Target, a DUF304 domain-containing protein from a Saprospiraceae bacterium: MEPIVYTTPAILWDGAKQLPGQLVLRETELHFHPDTFQKSHLSLIIRLREIDLLEEYLVFDLARNGLRIGSRGQKADLFVMEEVTAFRRALQEQLSRLI

Starting nanobody (VHH): QVQLQESGGGLVQAGGSLRLSCAASGGTISDYNMAWFRQAPGKAREFAAGIFWSDGSTDYEDSVKGRFTISRDNAKNTMYLQMNSLKPEDTAVYYCAANDFPDIKGLRNSVLYDYWGKGTQVTVSS

Backbone model:
């Protein structure tokens, strides 16, 4: 298993519902793990080499603490986290070494 | 944080030349990898040319290679795109972009860039 580069508590949007968990950046992959065991089937793996969209966004038109991550064309996952710019920069640093 | 402003766009006949400028403030361009991206109407934004921070080496999209030259003038804190032998297909909004990652693999992917200009329109008439 690759070492963890950065990790943060985060919310993943599942339609209109909020799914709290941990967003874990590794050297070549990004992993999301829901906080509750009952939702572990909703874990997500994004391969860094497949990322083609990375944007901060306003959550509820109020706080810029959202991060939109797209991969393999039209996929975009919407995350919310406290230190969004720090996470985005850490992710971009790993991307800069791969792509 | 570095701020980028493009200039030099305009209307030109096919076969003509333009030089685009990307002036930087709030940061020193020699500390950044820099690139020009372009977006034609109805198309995705695409890489045109880039220059590595580390050694100043360059990369060009195949469709512009031999016609476009990227350069920078550190004394003026400005990057340039010299565009020669322009074709109607070169019509687009041109954006300059920068990132400050020291060991990047390549210049072409727009997700690598934090700092963007507002763009300058280039129109090539037949």
């Amino acid at each position: 298993m690759e070492p963890i580069v950065y990790t943060t508590p985060a919310i993943l949007w599942d339609g209109a519902k909020q799914l709290p968990g941990q967003l874990v950046l590794r050297e070549t992959e990004l992993h999301f793990h829901p906080d509750t065991f009952q939702k572990s089937h909703l874990s997500l793996i994004i391969r860094l080499r497949e990322i083609d969209l990375l944007e901060e966004y306003l959550v509820f038109d109020l706080a810029r603490n959202g991060l939109r991550i797209g991969s393999r064309g039209q996929k975009a996952d919407l995350f919310v986290m406290e230190e969004v710019t720090a996470f985005r920069r850490a992710l971009q640093e790993q991307l800069s070494r791969l792509i | 944080q570095v701020q980028l402003q493009e200039s030099g766009g305009g209307l030109v006949q096919a076969g003509g030349s333009l030089r685009l400028s990307c002036a930087a403030s709030g940061g020193t361009i020699s500390d950044y990898n820099m690139a020009w991206f372009r977006q034609a109407p109805g198309k995705a934004r695409e890489f045109a040319a880039g220059i590595f921070w580390s050694d100043g080496s360059t990369d060009y999209e195949d469709s512009v290679k031999g016609r476009f030259t990227i350069s920078r003038d550190n004394a003026k804190n400005t990057m340039y795109l010299q565009m020669n032998s322009l074709k109607p297909e070169d019509t687009a909004v041109y954006y300059c972009a920068a990132n400050d990652f020291p060991d990047i693999k390549g210049l072409r992917n727009s997700v690598l860039y934090d700092y963007w200009g507002k763009g300058t329109q280039v129109t090539v008439s037949s």

The site centres on the target helix running from R88 to R97, with the following loop at L98 and I99 and a neighbouring stretch from L48 to L54. The binder reaches it through CDR3, numbered here sequentially along the chain rather than by an antibody scheme. Its D100 and D114 form salt bridges with the helix's arginines, F101 lies along the helix, and V111 and L112 provide nonpolar packing. All structures and effects described here are computed, and none is measured. The starting design is the first baseline.

Trial 1 combines D100P and N109L. There is reason to expect that the pair makes binding weaker. Proline cannot keep the salt bridge from binder D100 to target R89, and leucine replaces an amide that rested against target I99. The variant has no reliable pose, and the two effects cannot be separated.

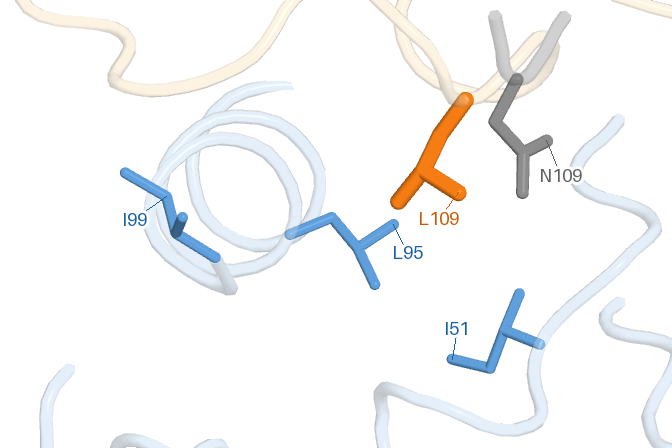
N109L beside target I51, L95 and I99, with the old side chain gray, the new one orange and the target's residues blue. Each close-up shows one of several predicted models, with close polar atoms joined by dashes; the text follows the consensus of the predictions, so the two can differ.

Trial 2 makes F101Y and L112Y, and predicted binding deteriorates sharply. In the baseline, binder F101 lies against target R89, Q92, E93 and S96, while L112 meets target L95, S96 and I99. Either tyrosine could crowd the helix, but no trustworthy structure emerges to show it.

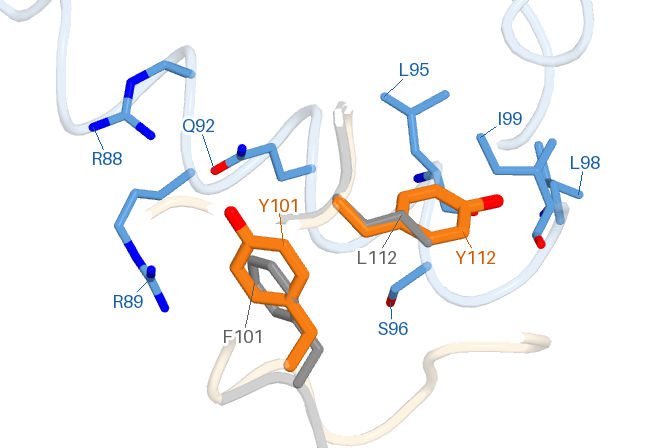
F101Y and L112Y laid onto the earlier pose, with target R88, R89, Q92, L95, S96, L98 and I99.

Trial 3 pairs F101Y with I104M. Against the baseline, the variant loses heavily on predicted affinity. Binder I104 originally rests on target S96, and the placement of its longer replacement is uncertain, as is the whole pose. F101Y is shared with the previous trial, which makes it a suspect without isolating it.

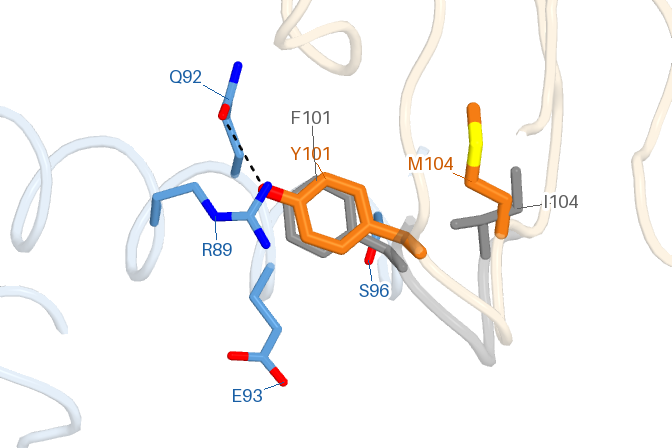
F101Y and I104M near target R89, Q92, E93 and S96.

Trial 4 is D100Y. This variant may well bind less tightly than the baseline, according to the prediction. Tyrosine removes the negative charge that paired with target R89, and the complex no longer settles convincingly. An aromatic ring can stack on arginine, but here it seems a poor substitute for the carboxylate.

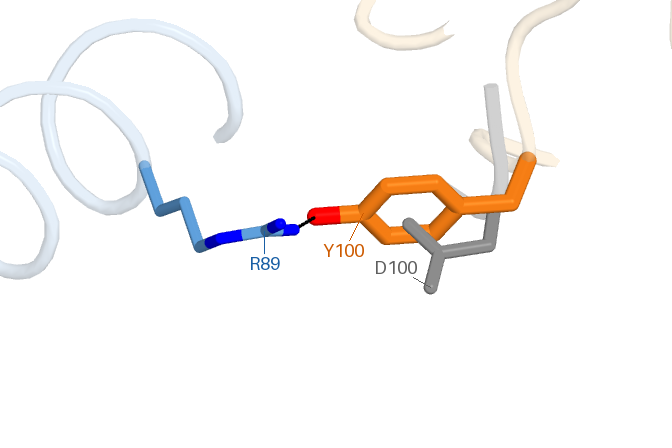
D100Y next to target R89.

Trial 5 makes D103T and G106P, together a change computed to reduce affinity. The original binder residues only graze target S96 and I99, respectively, so lost contacts explain little. Proline may forbid a backbone shape that glycine allows, though the pose is too uncertain to check.

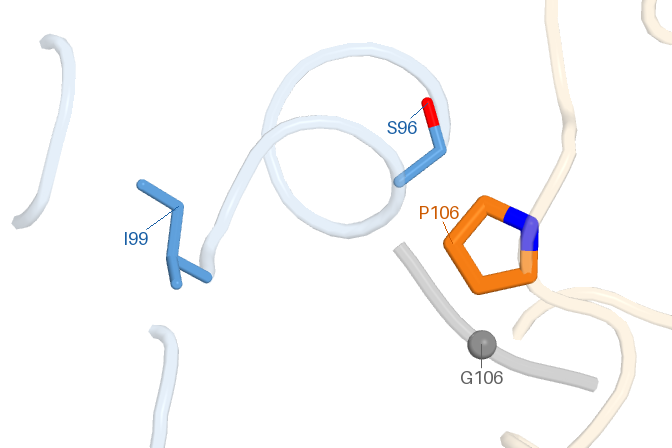
G106P with target S96 and I99.

Trial 6 introduces F101D and K105P, which are expected to make binding much weaker. Aspartate replaces the binder's ring with a negative charge near target E93. Binder K105 had a backbone hydrogen bond with target S96 and lay against R97 and L98, and proline lacks a backbone NH. Either could matter, and no dependable pose remains.

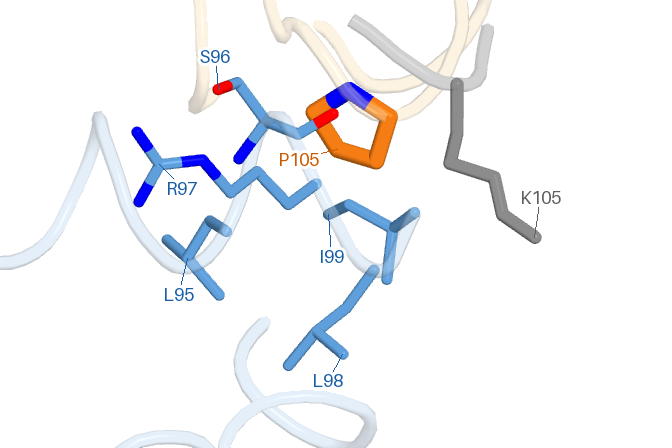
K105P laid onto the earlier pose, with target L95, S96, R97, L98 and I99.

Trial 7 is D103N, and modelled binding remains comparable. Both acid and amide only brush target S96, although binder I104 loses its packing there. In this pose the charge at binder position 103 appears to matter little. The baseline stays.

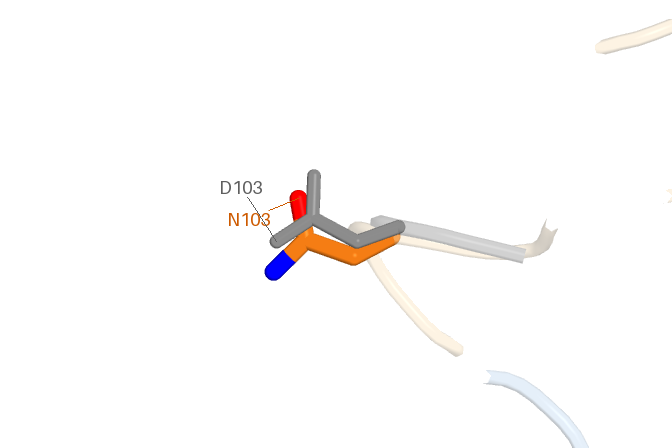
D103N, with no target residue close enough to be drawn.

Trial 8 is D100W, which loses by a wide margin on predicted affinity. As with tyrosine, the acid facing target R89 is gone and the binder cannot be placed with confidence. The larger ring may add a steric cost to the missing charge.

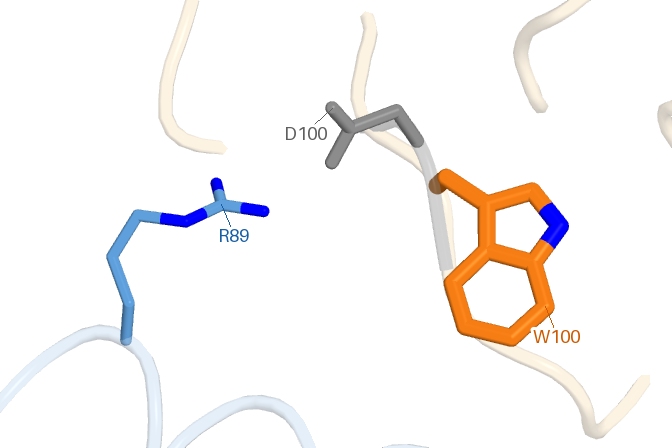
D100W laid onto the earlier pose, beside target R89.

Trial 9 combines V111W and L112Y. The prediction suggests that this variant binds far less tightly. Binder V111 had fitted against target D52, L53 and L54, with a backbone hydrogen bond to Q92, while L112 covered the end of the helix. Large rings may not fit where these compact side chains sat, but the pose is unresolved and neither edit is tested alone.

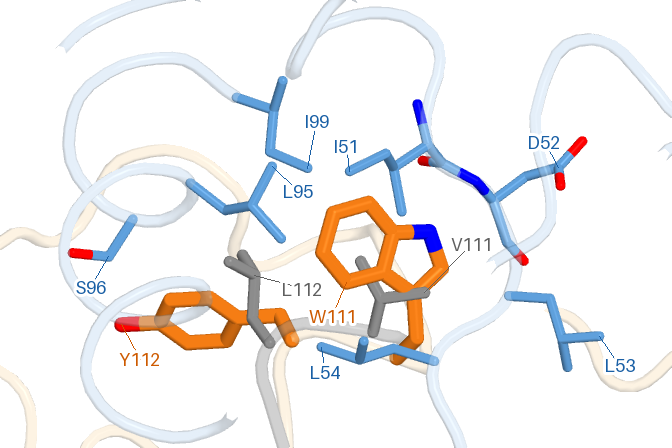
V111W and L112Y laid onto the earlier pose, with target I51, D52, L53, L54, L95, S96 and I99.

Trial 10 is N109R, a change computed to enhance affinity. Asparagine simply rested on target I99, whereas arginine hydrogen-bonds to the backbone of target L48, R49 and I51 and packs against R49. Its long reach and guanidinium group suit the exposed carbonyls typical of a helix end. This apparently outweighs the loss of packing between binder K105 and target L98, and between binder L112 and target I99. N109R enters the baseline.

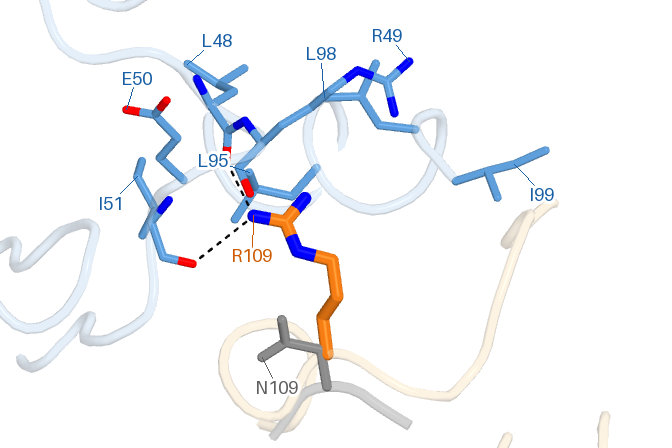
N109R among target L48, R49, E50, I51, L95, L98 and I99.

Trial 11 is F101N, and there is reason to expect stronger binding. The ring offered only packing on a polar helix face. Asparagine still lies against target R89 and adds hydrogen bonds to its backbone and to Q92, so a small neutral amide seems the better match. Nearby, binder I104 gains target Q92, and binder D103 comes against the like-charged target E93. Binder K105 and V111 lose their backbone hydrogen bonds to target S96 and Q92, and binder D114 loses its salt bridge to target R89. F101N is carried forward.

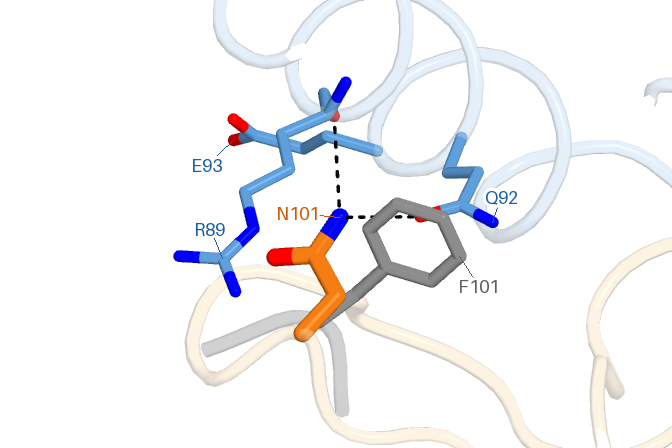
F101N with target R89, Q92 and E93, the old binder laid onto the new pose.

Trial 12 is the reversion R109N, and predicted binding deteriorates. The hydrogen bonds to the target backbone at L48, R49 and I51 disappear, along with packing on R49, and the shorter asparagine scarcely reaches target L95. Binder V111 also loses target L53. Arginine thus appears useful with either residue at binder position 101, and it stays.

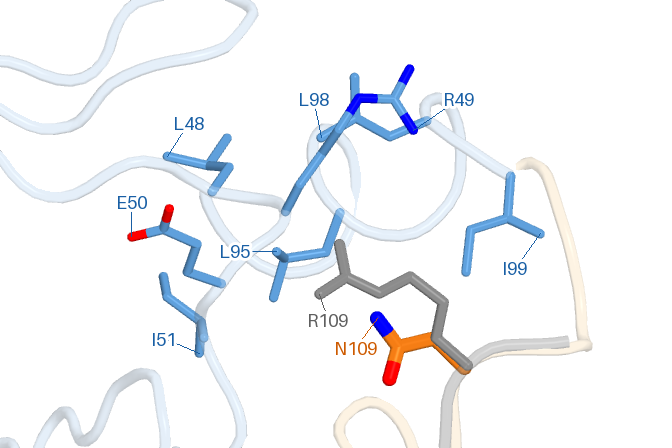
R109N among target L48, R49, E50, I51, L95, L98 and I99.

Trial 13 is L112S, which falls far behind the baseline on predicted affinity. The binder's leucine packed against target Q92, L95 and S96, and with serine no credible pose is found. Serine is probably too small and polar to cover this patch. Together with the tyrosine variants, this is consistent with a need for a medium-sized aliphatic side chain.

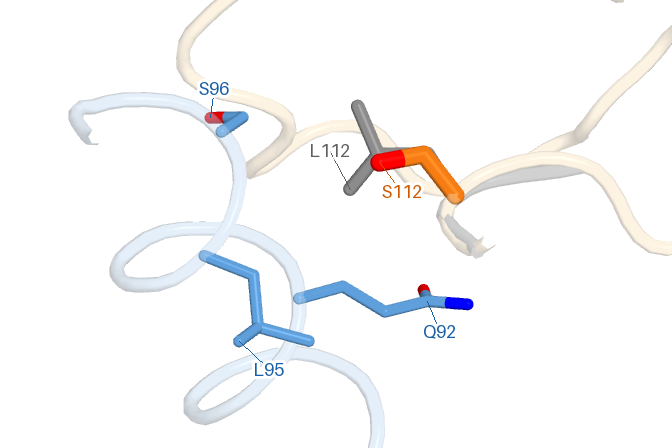
L112S laid onto the earlier pose, with target Q92, L95 and S96.

Trial 14 makes D103E and D114G. By prediction, this variant may well bind more tightly than the baseline. Glutamate keeps the same packing and like-charge approach to target E93. Glycine gives up the salt bridge to target R88, and binder D100 takes that arginine over. Binder R109 loses its hydrogen bonds to target L48 and I51 and its packing on R49. These contacts do not clearly explain the gain, and neither edit can be credited alone. Both join the baseline.

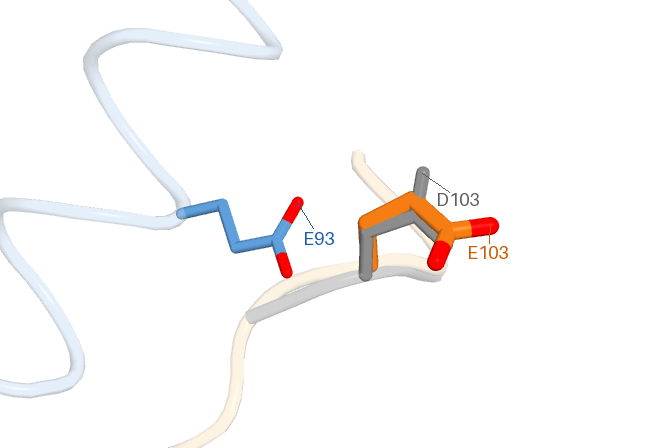
D103E beside target E93.

Trial 15 is P102Y, a change modelled as strongly reducing affinity. Proline only skimmed target R89, and tyrosine finds no stable partner. The pose shifts, and binder N99, N101 and K105 gain contacts with target S96. Meanwhile binder D100 loses its salt bridge to target R88, and both D100 and N101 lose their hydrogen bonds to target R89. Proline probably serves to hold its neighbours in position.

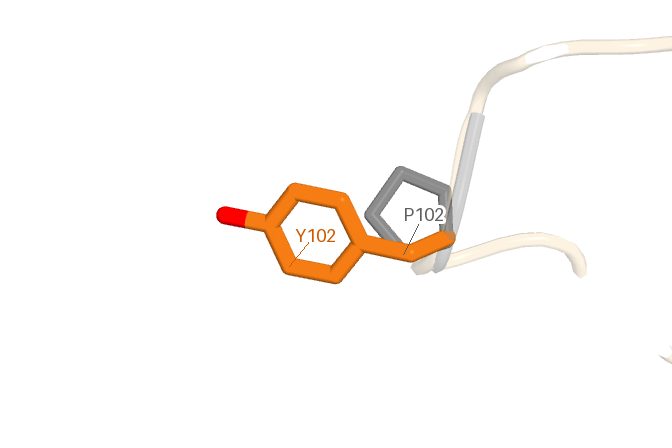
P102Y, the old binder laid onto the new pose, with no target residue close enough to be drawn.

Trial 16 is D100G, which is expected to make binding much weaker. The salt bridge to target R88 and the backbone hydrogen bond to R89 give way to no lasting contact. As the pose moves, binder N101 trades target R89 and Q92 for a hydrogen bond to E93. Glycine adds no bulk, so the missing acid, perhaps with added flexibility, is the likely cause.

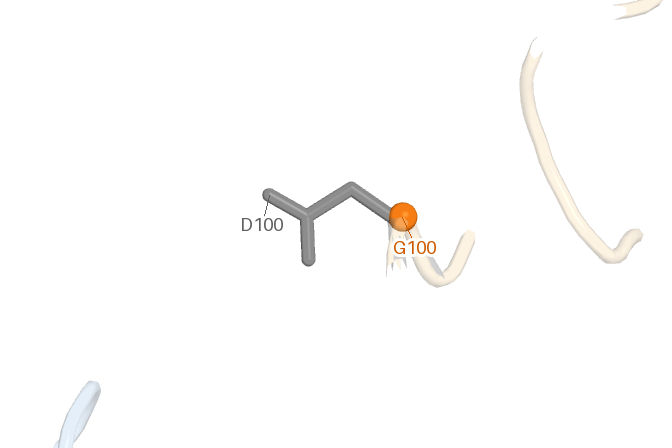
D100G, the old binder laid onto the new pose, with no target residue close enough to be drawn.

Trial 17 makes D100W on the current baseline, and computed binding deteriorates greatly. Tryptophan cannot supply the salt bridge to target R88, and the pose again becomes unreliable. Every replacement tried for this aspartate removes its charge, and each of those variants fares worse.

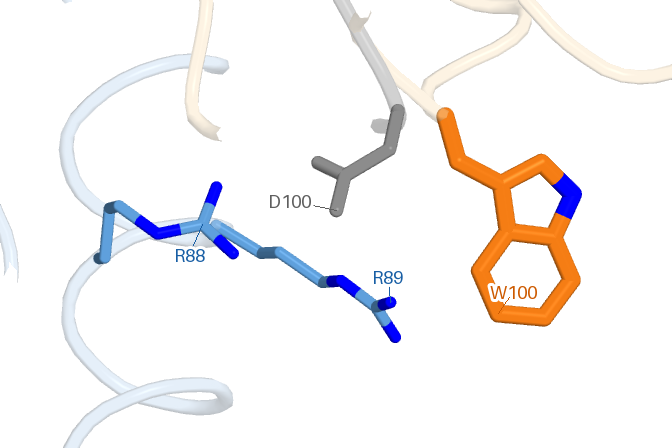
D100W next to target R88 and R89.

The best design overall comes from trial 14 and carries F101N, D103E, N109R and D114G. It is predicted to bind far better than the start, with moderate confidence in the modelled interface.

Final sequence: QVQLQESGGGLVQAGGSLRLSCAASGGTISDYNMAWFRQAPGKAREFAAGIFWSDGSTDYEDSVKGRFTISRDNAKNTMYLQMNSLKPEDTAVYYCAANDNPEIKGLRRSVLYGYWGKGTQVTVSS

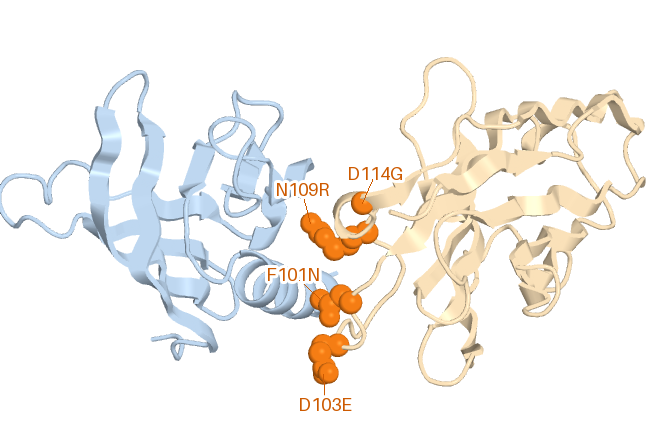
The whole final complex, with the target pale blue, the binder pale orange and the side chains that differ from the start as orange spheres.

For this target, the predictions favor an acid at binder position 100 facing target R88 and R89, and a small neutral amide at 101 that hydrogen-bonds to target R89 and Q92. They favor proline at binder 102 and arginine at 109, which reaches the target backbone around R49. Leucine at binder 112 supplies packing on the helix, while valine at 111 covers target I51 to L53, though its role is never isolated. Binder position 103 looks more tolerant, and the acid at 114 can be dropped, at least alongside D103E. The predictions argue against removing the charge at binder 100, replacing the proline at 102 with tyrosine, or shrinking the side chains at 109 and 112. Less firmly, because these edits come only in pairs, they also disfavor tyrosine at 101 or 112, tryptophan at 111, and new prolines at 105 or 106.